Varying a nanobody against the SET domain of SETD7

The nanobody in this series covers a patch of helices, strands and loops on the SET domain of SETD7, a histone-lysine N-methyltransferase from Halocynthia roretzi. The surface mixes aromatic rings with polar side chains and accessible backbone.

Target sequence: ELVYAAPSKIPNAGEGLYAKCDVDQDTVMAFYNGVRLKQDEVENRDWSQNSNTISLTDDIAIDVPEEYVSTDNYCASLGHKVNHSFDPNCRYDIYQHPRFGFIKCVRTIRGVSEGDELTVHYT

Starting nanobody: QLQLVESGGGLVQAGGSMRLSCAASGTIGYYLMGWHRQAPGKQRELVAKIHGGTTYYDDSVKGRFTISRDNTKNTVYLQMNSLKVEDTAVYYCAAYFGRELPYEYWGQGTQVTVSS

The predicted pose of the binder on its target:
């Protein structure tokens, strides 16, 4: 495992995800998996429910229900722990998981050093 | 569905200051919020964005404008200092849903007119 969760260095961001070691560009650092929802359900529900929801396809989104946000309750997928930055070191990407099928992942877009907080641009 | 209502626009002399507000109908703390503007005959352009404790500014306003938010009031602000005539525009508040979701919501806009 290449990452650990810890308090974010970003103000008011709660936990963040950090590199355990130096890694090169294009390294998959974490999976983003959860419950699949139709995009129209995501669009039409209260936006507070969508803070950890990510698009998978034009028709399908992946959601991490509130009860599974904490690593104490759900540790098979850590992608939702990655915080936003306007100067990120990672991106979201499609990943074909041998067990879960198509999911999203967090992949580095440049070299990342041990102890660096991983970030993505959410939009 | 999130509703956004801008306020605080009006007429101001060049060199002056003004603060815009964007009140949201629900919780905004975890979403990317932004201000855009559209001058007559021009395309809408980004002014500033905020997510959590991080901000981004267009070069044309950097050092003069400050975006901020108050999550207890579900309100985003744009403090505009050292206003110039070229800042004249309708200013729009926008909210972008989380991670790669294609949904965005816009307010109706508030007019800012900077006179020389």
């Amino acid at each position: 495992e290449l990452v650990y969760a810890a308090p974010s260095k970003i103000p008011n961001a709660g936990e963040g995800l950090y590199a355990k070691c130096d890694v090169d560009q294009d390294t998959v650092m974490a999976f983003y998996n959860g419950v699949r929802l139709k995009q129209d359900e995501v669009e039409n529900r209260d936006w507070s429910q969508n803070s950890n929801t990510i698009s998978l396809t034009d028709d399908i989104a992946i959601d991490v229900p509130e009860e599974y946000v904490s690593t104490d309750n759900y540790c098979a997928s850590l992608g939702h722990k990655v915080n936003h930055s306007f100067d990120p070191n990672c991106r979201y990407d499609i990943y074909q998981h041998p067990r879960f099928g198509f999911i999203k992942c967090v992949r580095t877009i440049r070299g990342v050093s041990e102890g660096d907080e991983l970030t993505v641009h959410y939009t | 569905q999130l509703q956004l209502v801008e306020s605080g626009g009006g007429l101001v002399q060049a060199g002056g200051s003004m603060r815009l507000s964007c009140a949201a109908s629900g919780t905004i703390g975890y979403y990317l919020m932004g201000w855009h503007r559209q001058a007559p005959g021009k395309q809408r352009e980004l002014v500033a964005k905020i997510h959590g404790g991080t901000t981004y500014y267009d070069d044309s306003v950097k050092g003069r404008f400050t975006i901020s938010r108050d999550n207890t009031k579900n309100t985003v602000y744009l403090q505009m200092n050292s206003l110039k005539v070229e800042d004249t525009a309708v200013y729009y508040c926008a909210a972008y849903f989380g991670r790669e979701l294609p949904y965005e919501y816009w307010g109706q806009g508030t007019q800012v007119t900077v006179s020389s």

All structures and binding outcomes here are computed predictions, not measurements. Numbering is sequential along each chain, with no antibody scheme. Each round mutates the running best, initially the starting nanobody, and is judged against it. CDR1, CDR2 and CDR3 are the binder's three recognition loops.

Round 1. Evaluate G98W in CDR3: better binder, worse binder, or equivalent?

Result: Predicted to be a worse binder. The glycine only grazes target Y122 and T123. The variant cannot be placed reliably, but tryptophan may be too bulky here.

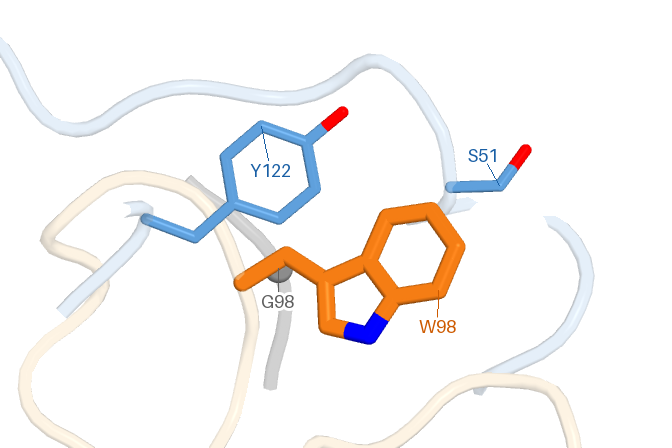
G98W near target S51 and Y122, with the old residue gray, the new one orange and the target's residues blue. Only one of the repeated predictions is pictured each time, with dashes for its possible hydrogen bonds; some don't hold up in repeat predictions, and the text doesn't count them.

Round 2. What happens to affinity when R99Y/E100G is introduced into CDR3?

Result: Predicted affinity falls sharply. The arginine hydrogen-bonds to target Y32, N52, Y92, Y122 and nearby backbone, while the glutamate forms a salt bridge with target K104. No dependable pose emerges, and either loss could matter.

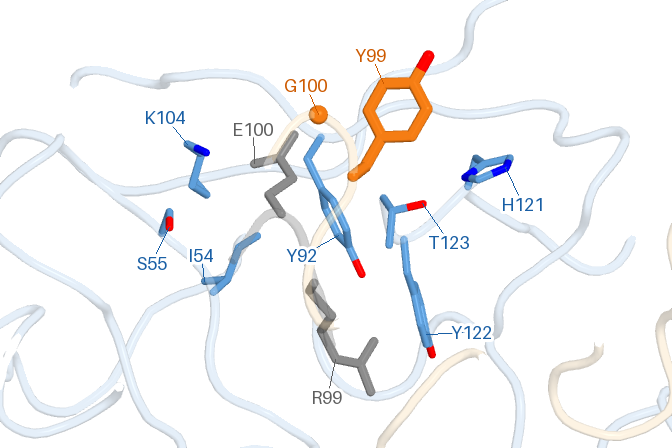
R99Y/E100G laid onto the earlier pose, near target Y92, K104 and Y122.

Round 3. If T27V/P102I were adopted, would it be worth keeping?

Result: No, predicted binding declines. In CDR1, the threonine's backbone bonds to target W47; in CDR3, the proline brushes target Q39 and S55. The new pose is uncertain, though losing proline's rigidity might unsettle its loop.

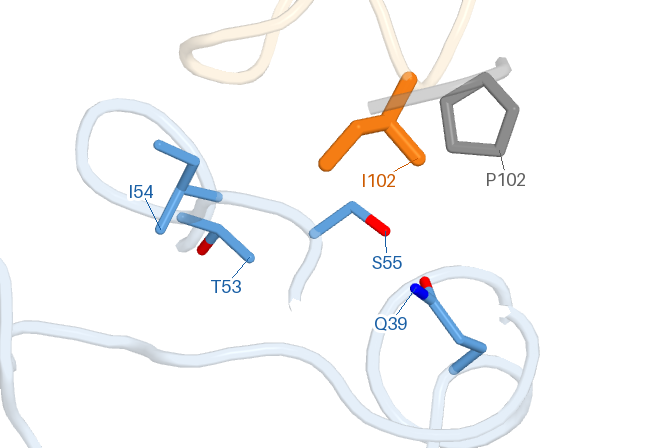
P102I near target Q39 and S55.

Round 4. Does G52R/T54L in CDR2 help or hurt?

Result: It helps predicted binding, and becomes the running best. Arginine rests against target A13, where glycine merely skimmed target P11. Leucine keeps threonine's contact with target F86 and adds I10 and S85, plausibly burying more nonpolar surface. Either mutation could be responsible.

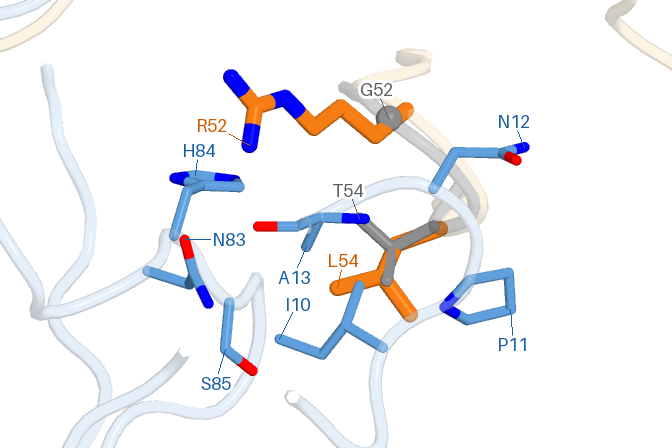
G52R/T54L near target I10, A13 and S85.

Round 5. Evaluate Y56I in CDR2: better, worse, or equivalent?

Result: About equivalent in the model, so tyrosine stays. Both side chains lie against target F86, suggesting that this contact does not require a ring on the binder.

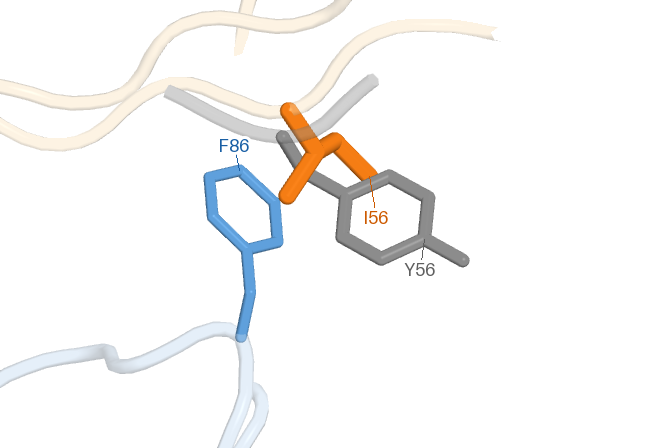
Y56I beside target F86.

Round 6. What happens to affinity with F97S in CDR3?

Result: Predicted affinity rises, giving a new running best. Phenylalanine touched target W47 and N50; serine keeps only W47. The smaller residue may let CDR1 settle closer, since binder T27 picks up contacts with target W47 and S48, and binder Y31 with target N50. Some CDR3 contacts with target Y32 and S55 are lost.

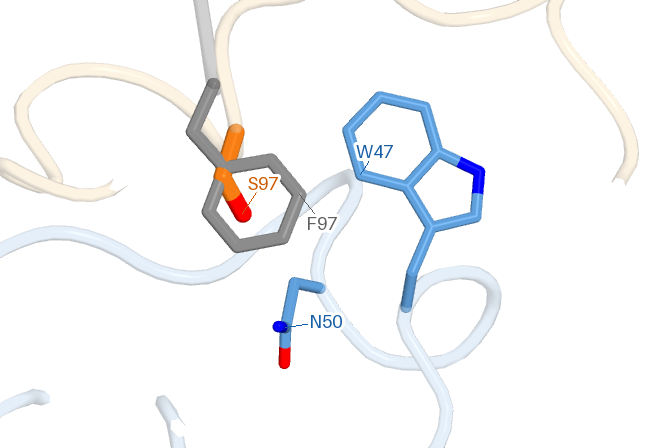
F97S beside target W47 and N50.

Round 7. Would L32I/S97N, in CDR1 and CDR3, be worth keeping?

Result: No, modelled binding declines. Isoleucine keeps target F86 but trades T123 for H84, while asparagine hardly reaches target W47, which serine touched. CDR1 also loses hold of target S48. Looser packing on this helix may contribute, but neither mutation is tested alone.

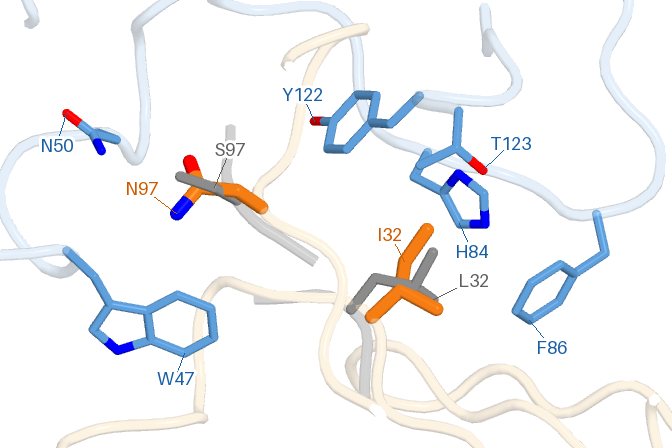
L32I/S97N near target W47, H84 and F86.

Round 8. Does R99L in CDR3 help or hurt?

Result: It hurts predicted binding badly. Leucine still sits against target Y92 and Y122, but all of arginine's side-chain hydrogen bonds vanish. This pocket, lined with tyrosine rings and backbone oxygens, appears to favor a positively charged hydrogen-bond donor over nonpolar filling.

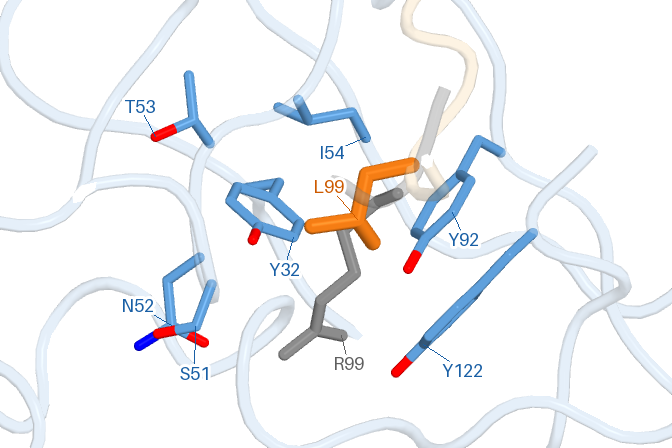
R99L among target Y32, N52, Y92 and Y122.

Round 9. Evaluate R52Y in CDR2: better, worse, or equivalent?

Result: A worse binder, by prediction. In the running best, arginine touches target N12 and A13 and hydrogen-bonds to the N12 backbone. Tyrosine keeps the packing without the bond, so a flexible, positive side chain may suit this loop better.

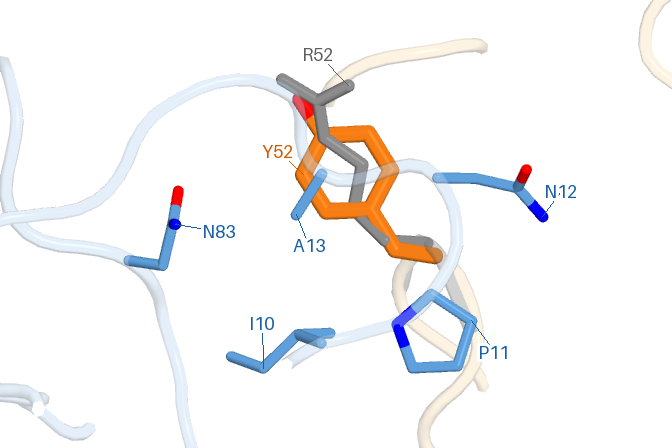
R52Y beside target N12 and A13.

Round 10. What happens to affinity when E100Y enters CDR3?

Result: Computed affinity falls steeply. Tyrosine lies against target Y92, Y122 and T123, but cannot replace glutamate's salt bridge to target K104. Extra packing seems a poor substitute for that charge pair.

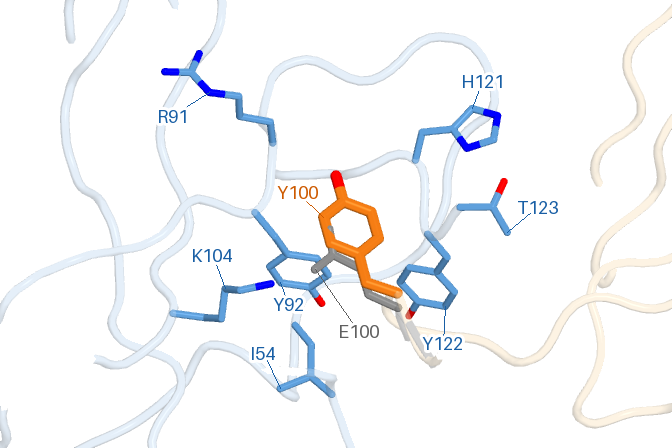
E100Y near target Y92, K104 and Y122.

Round 11. Would Y56M/P102H, in CDR2 and CDR3, be worth adopting?

Result: No, predicted binding declines greatly. Methionine keeps tyrosine's contact with target F86, and histidine, like proline, only brushes target S55. Binder Y31 loses a hydrogen bond to target S48, but the contacts do not explain so large a drop.

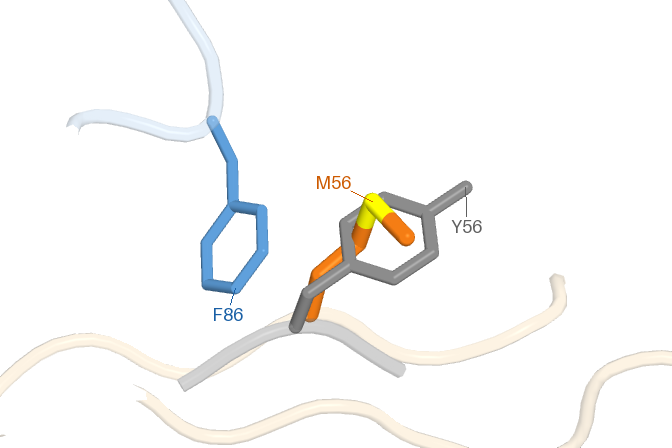
Y56M beside target F86.

Round 12. Does T27L/G98Y, in CDR1 and CDR3, help or hurt?

Result: Neither, in the model, and the running best stands. Leucine gives up threonine's contacts with target W47 and S48, while tyrosine presses against target S51 and Y122, which glycine only skimmed. Binder Y30 also reaches target W47 and S48, so gains may offset losses.

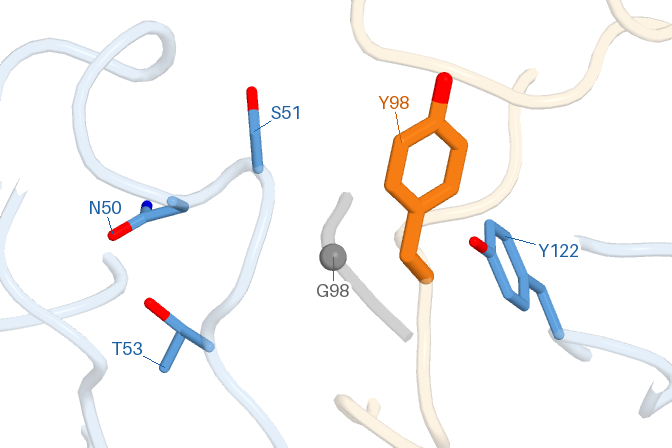
G98Y near target S51 and Y122.

Round 13. Evaluate L32T/R52K, in CDR1 and CDR2: better, worse, or equivalent?

Result: A better binder by prediction, and the new running best. Threonine sheds leucine's packing against target F86 and T123, and lysine keeps target A13 but loses N12. Meanwhile, binder R99 regains hydrogen bonds to target Y32 and S55. CDR3 may sit better, though those bonds also returned in round 7, so they cannot fully explain the gain.

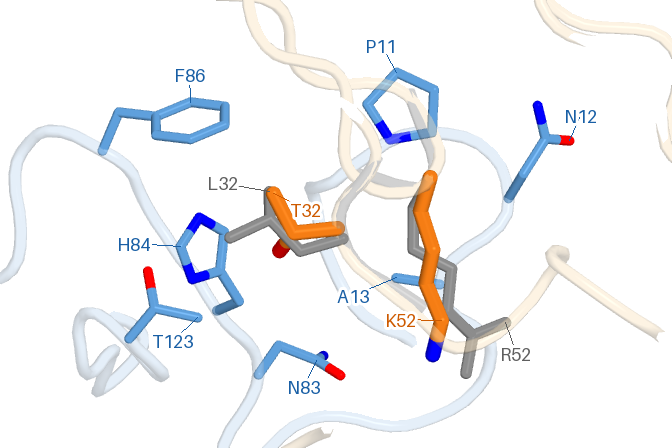
L32T/R52K near target A13, H84 and T123.

Round 14. What happens to affinity with G98I in CDR3?

Result: Expected affinity falls. Isoleucine meets target Y122 more fully than glycine did, but binder L2 and T27 lose target W47. A branched side chain may restrict the loop and shift its neighbors.

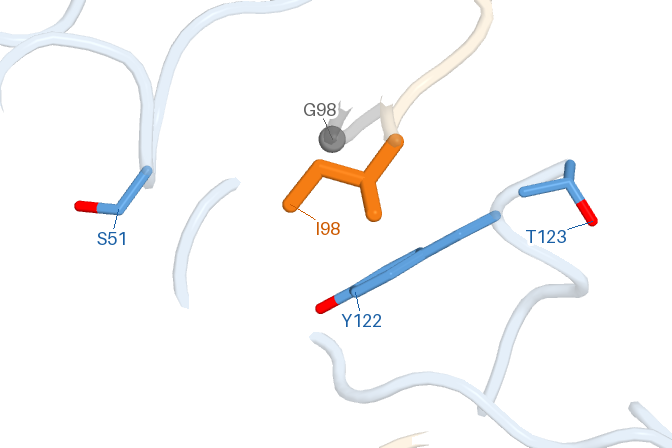
G98I near target S51, Y122 and T123.

Round 15. Would G53E/Y96L, in CDR2 and CDR3, be worth keeping?

Result: No, predicted binding declines. Glutamate touches target P11 and hydrogen-bonds to N12, but loses glycine's backbone bond to P11. Leucine scarcely reaches target T123, where tyrosine rested. Either loss could outweigh the new contacts.

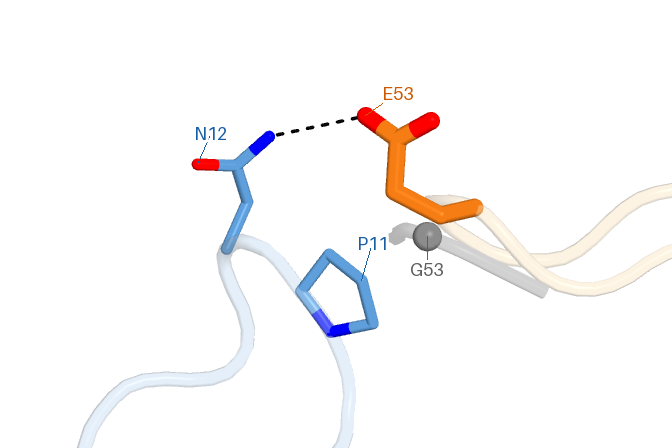
G53E beside target P11 and N12.

Round 16. Does Y103R in CDR3 help or hurt?

Result: It hurts modelled binding. Tyrosine hydrogen-bonds to target Q39 and lies against V42 and E43. Arginine only grazes target E43 despite their opposite charges, suggesting that the ring and hydroxyl fit this helix better.

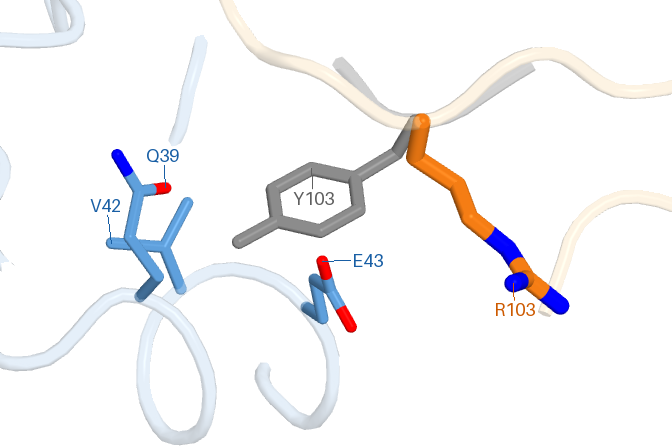
Y103R beside target Q39, V42 and E43.

Round 17. Evaluate R99N/E100L in CDR3: better, worse, or equivalent?

Result: Predicted to be a far worse binder. There is no trustworthy pose, but asparagine is probably too short to reproduce arginine's bonds among the target's tyrosines, and leucine has no charge to offer target K104.

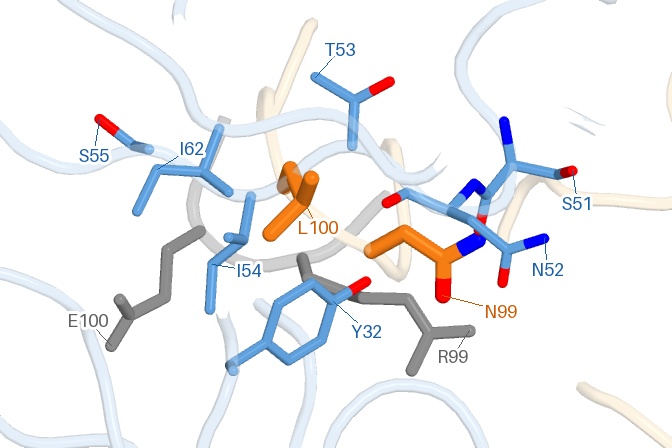
R99N/E100L laid onto the earlier pose, near target Y32, N52 and S55.

Round 18. What happens to affinity with T55L/E100L, in CDR2 and CDR3?

Result: Predicted affinity falls sharply. Binder position 55 just brushes target F86 either way. Binder L100 keeps glutamate's contacts with target Y92 and Y122, but the salt bridge disappears and the pose shifts. Round 10 makes the lost charge a likely cause, though T55L may contribute.

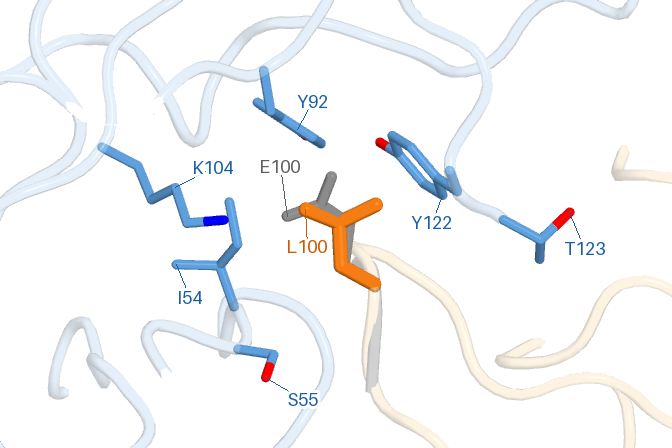
E100L near target Y92, K104 and Y122.

The overall best comes from round 13. It carries L32T/G52K/T54L/F97S relative to the start and is predicted to bind far better, with moderate confidence in its modelled interface.

Final nanobody: QLQLVESGGGLVQAGGSMRLSCAASGTIGYYTMGWHRQAPGKQRELVAKIHKGLTYYDDSVKGRFTISRDNTKNTVYLQMNSLKVEDTAVYYCAAYSGRELPYEYWGQGTQVTVSS

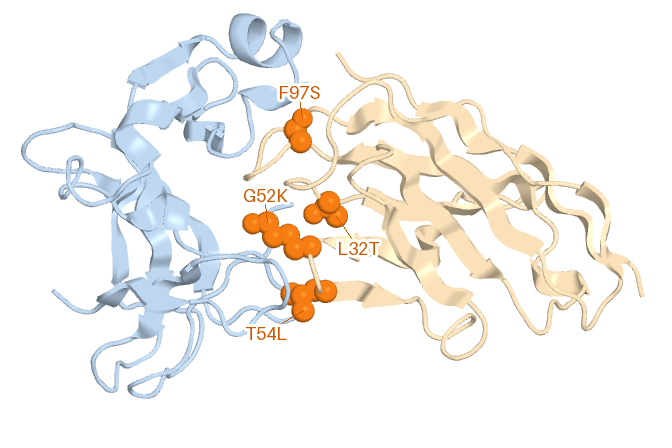
The final complex, with the target pale blue, the binder pale orange and side chains that differ from the start as orange spheres.

Above all, the predictions favor two charged residues in the binder's CDR3: R99, hydrogen-bonding among target Y32, Y92 and Y122, and E100, paired with target K104. Every variant replacing either fares far worse. They also favor tyrosine at binder position 103, against the target helix bearing Q39.

Around that core, the predictions prefer small serine to phenylalanine at binder position 97, beside target W47. The best design also has nonpolar L54 against target I10 and F86, flexible, positive K52 by target A13, and compact T32 in CDR1, although each arrived in a paired mutation.

The predictions argue against adding bulk at binder G98, which at best breaks even, and against tyrosine at binder position 52. Keeping binder G53, Y96 and P102 also looks prudent, on the evidence of paired mutations only. Most of all, they discourage trading the core's charges and hydrogen bonds for nonpolar packing.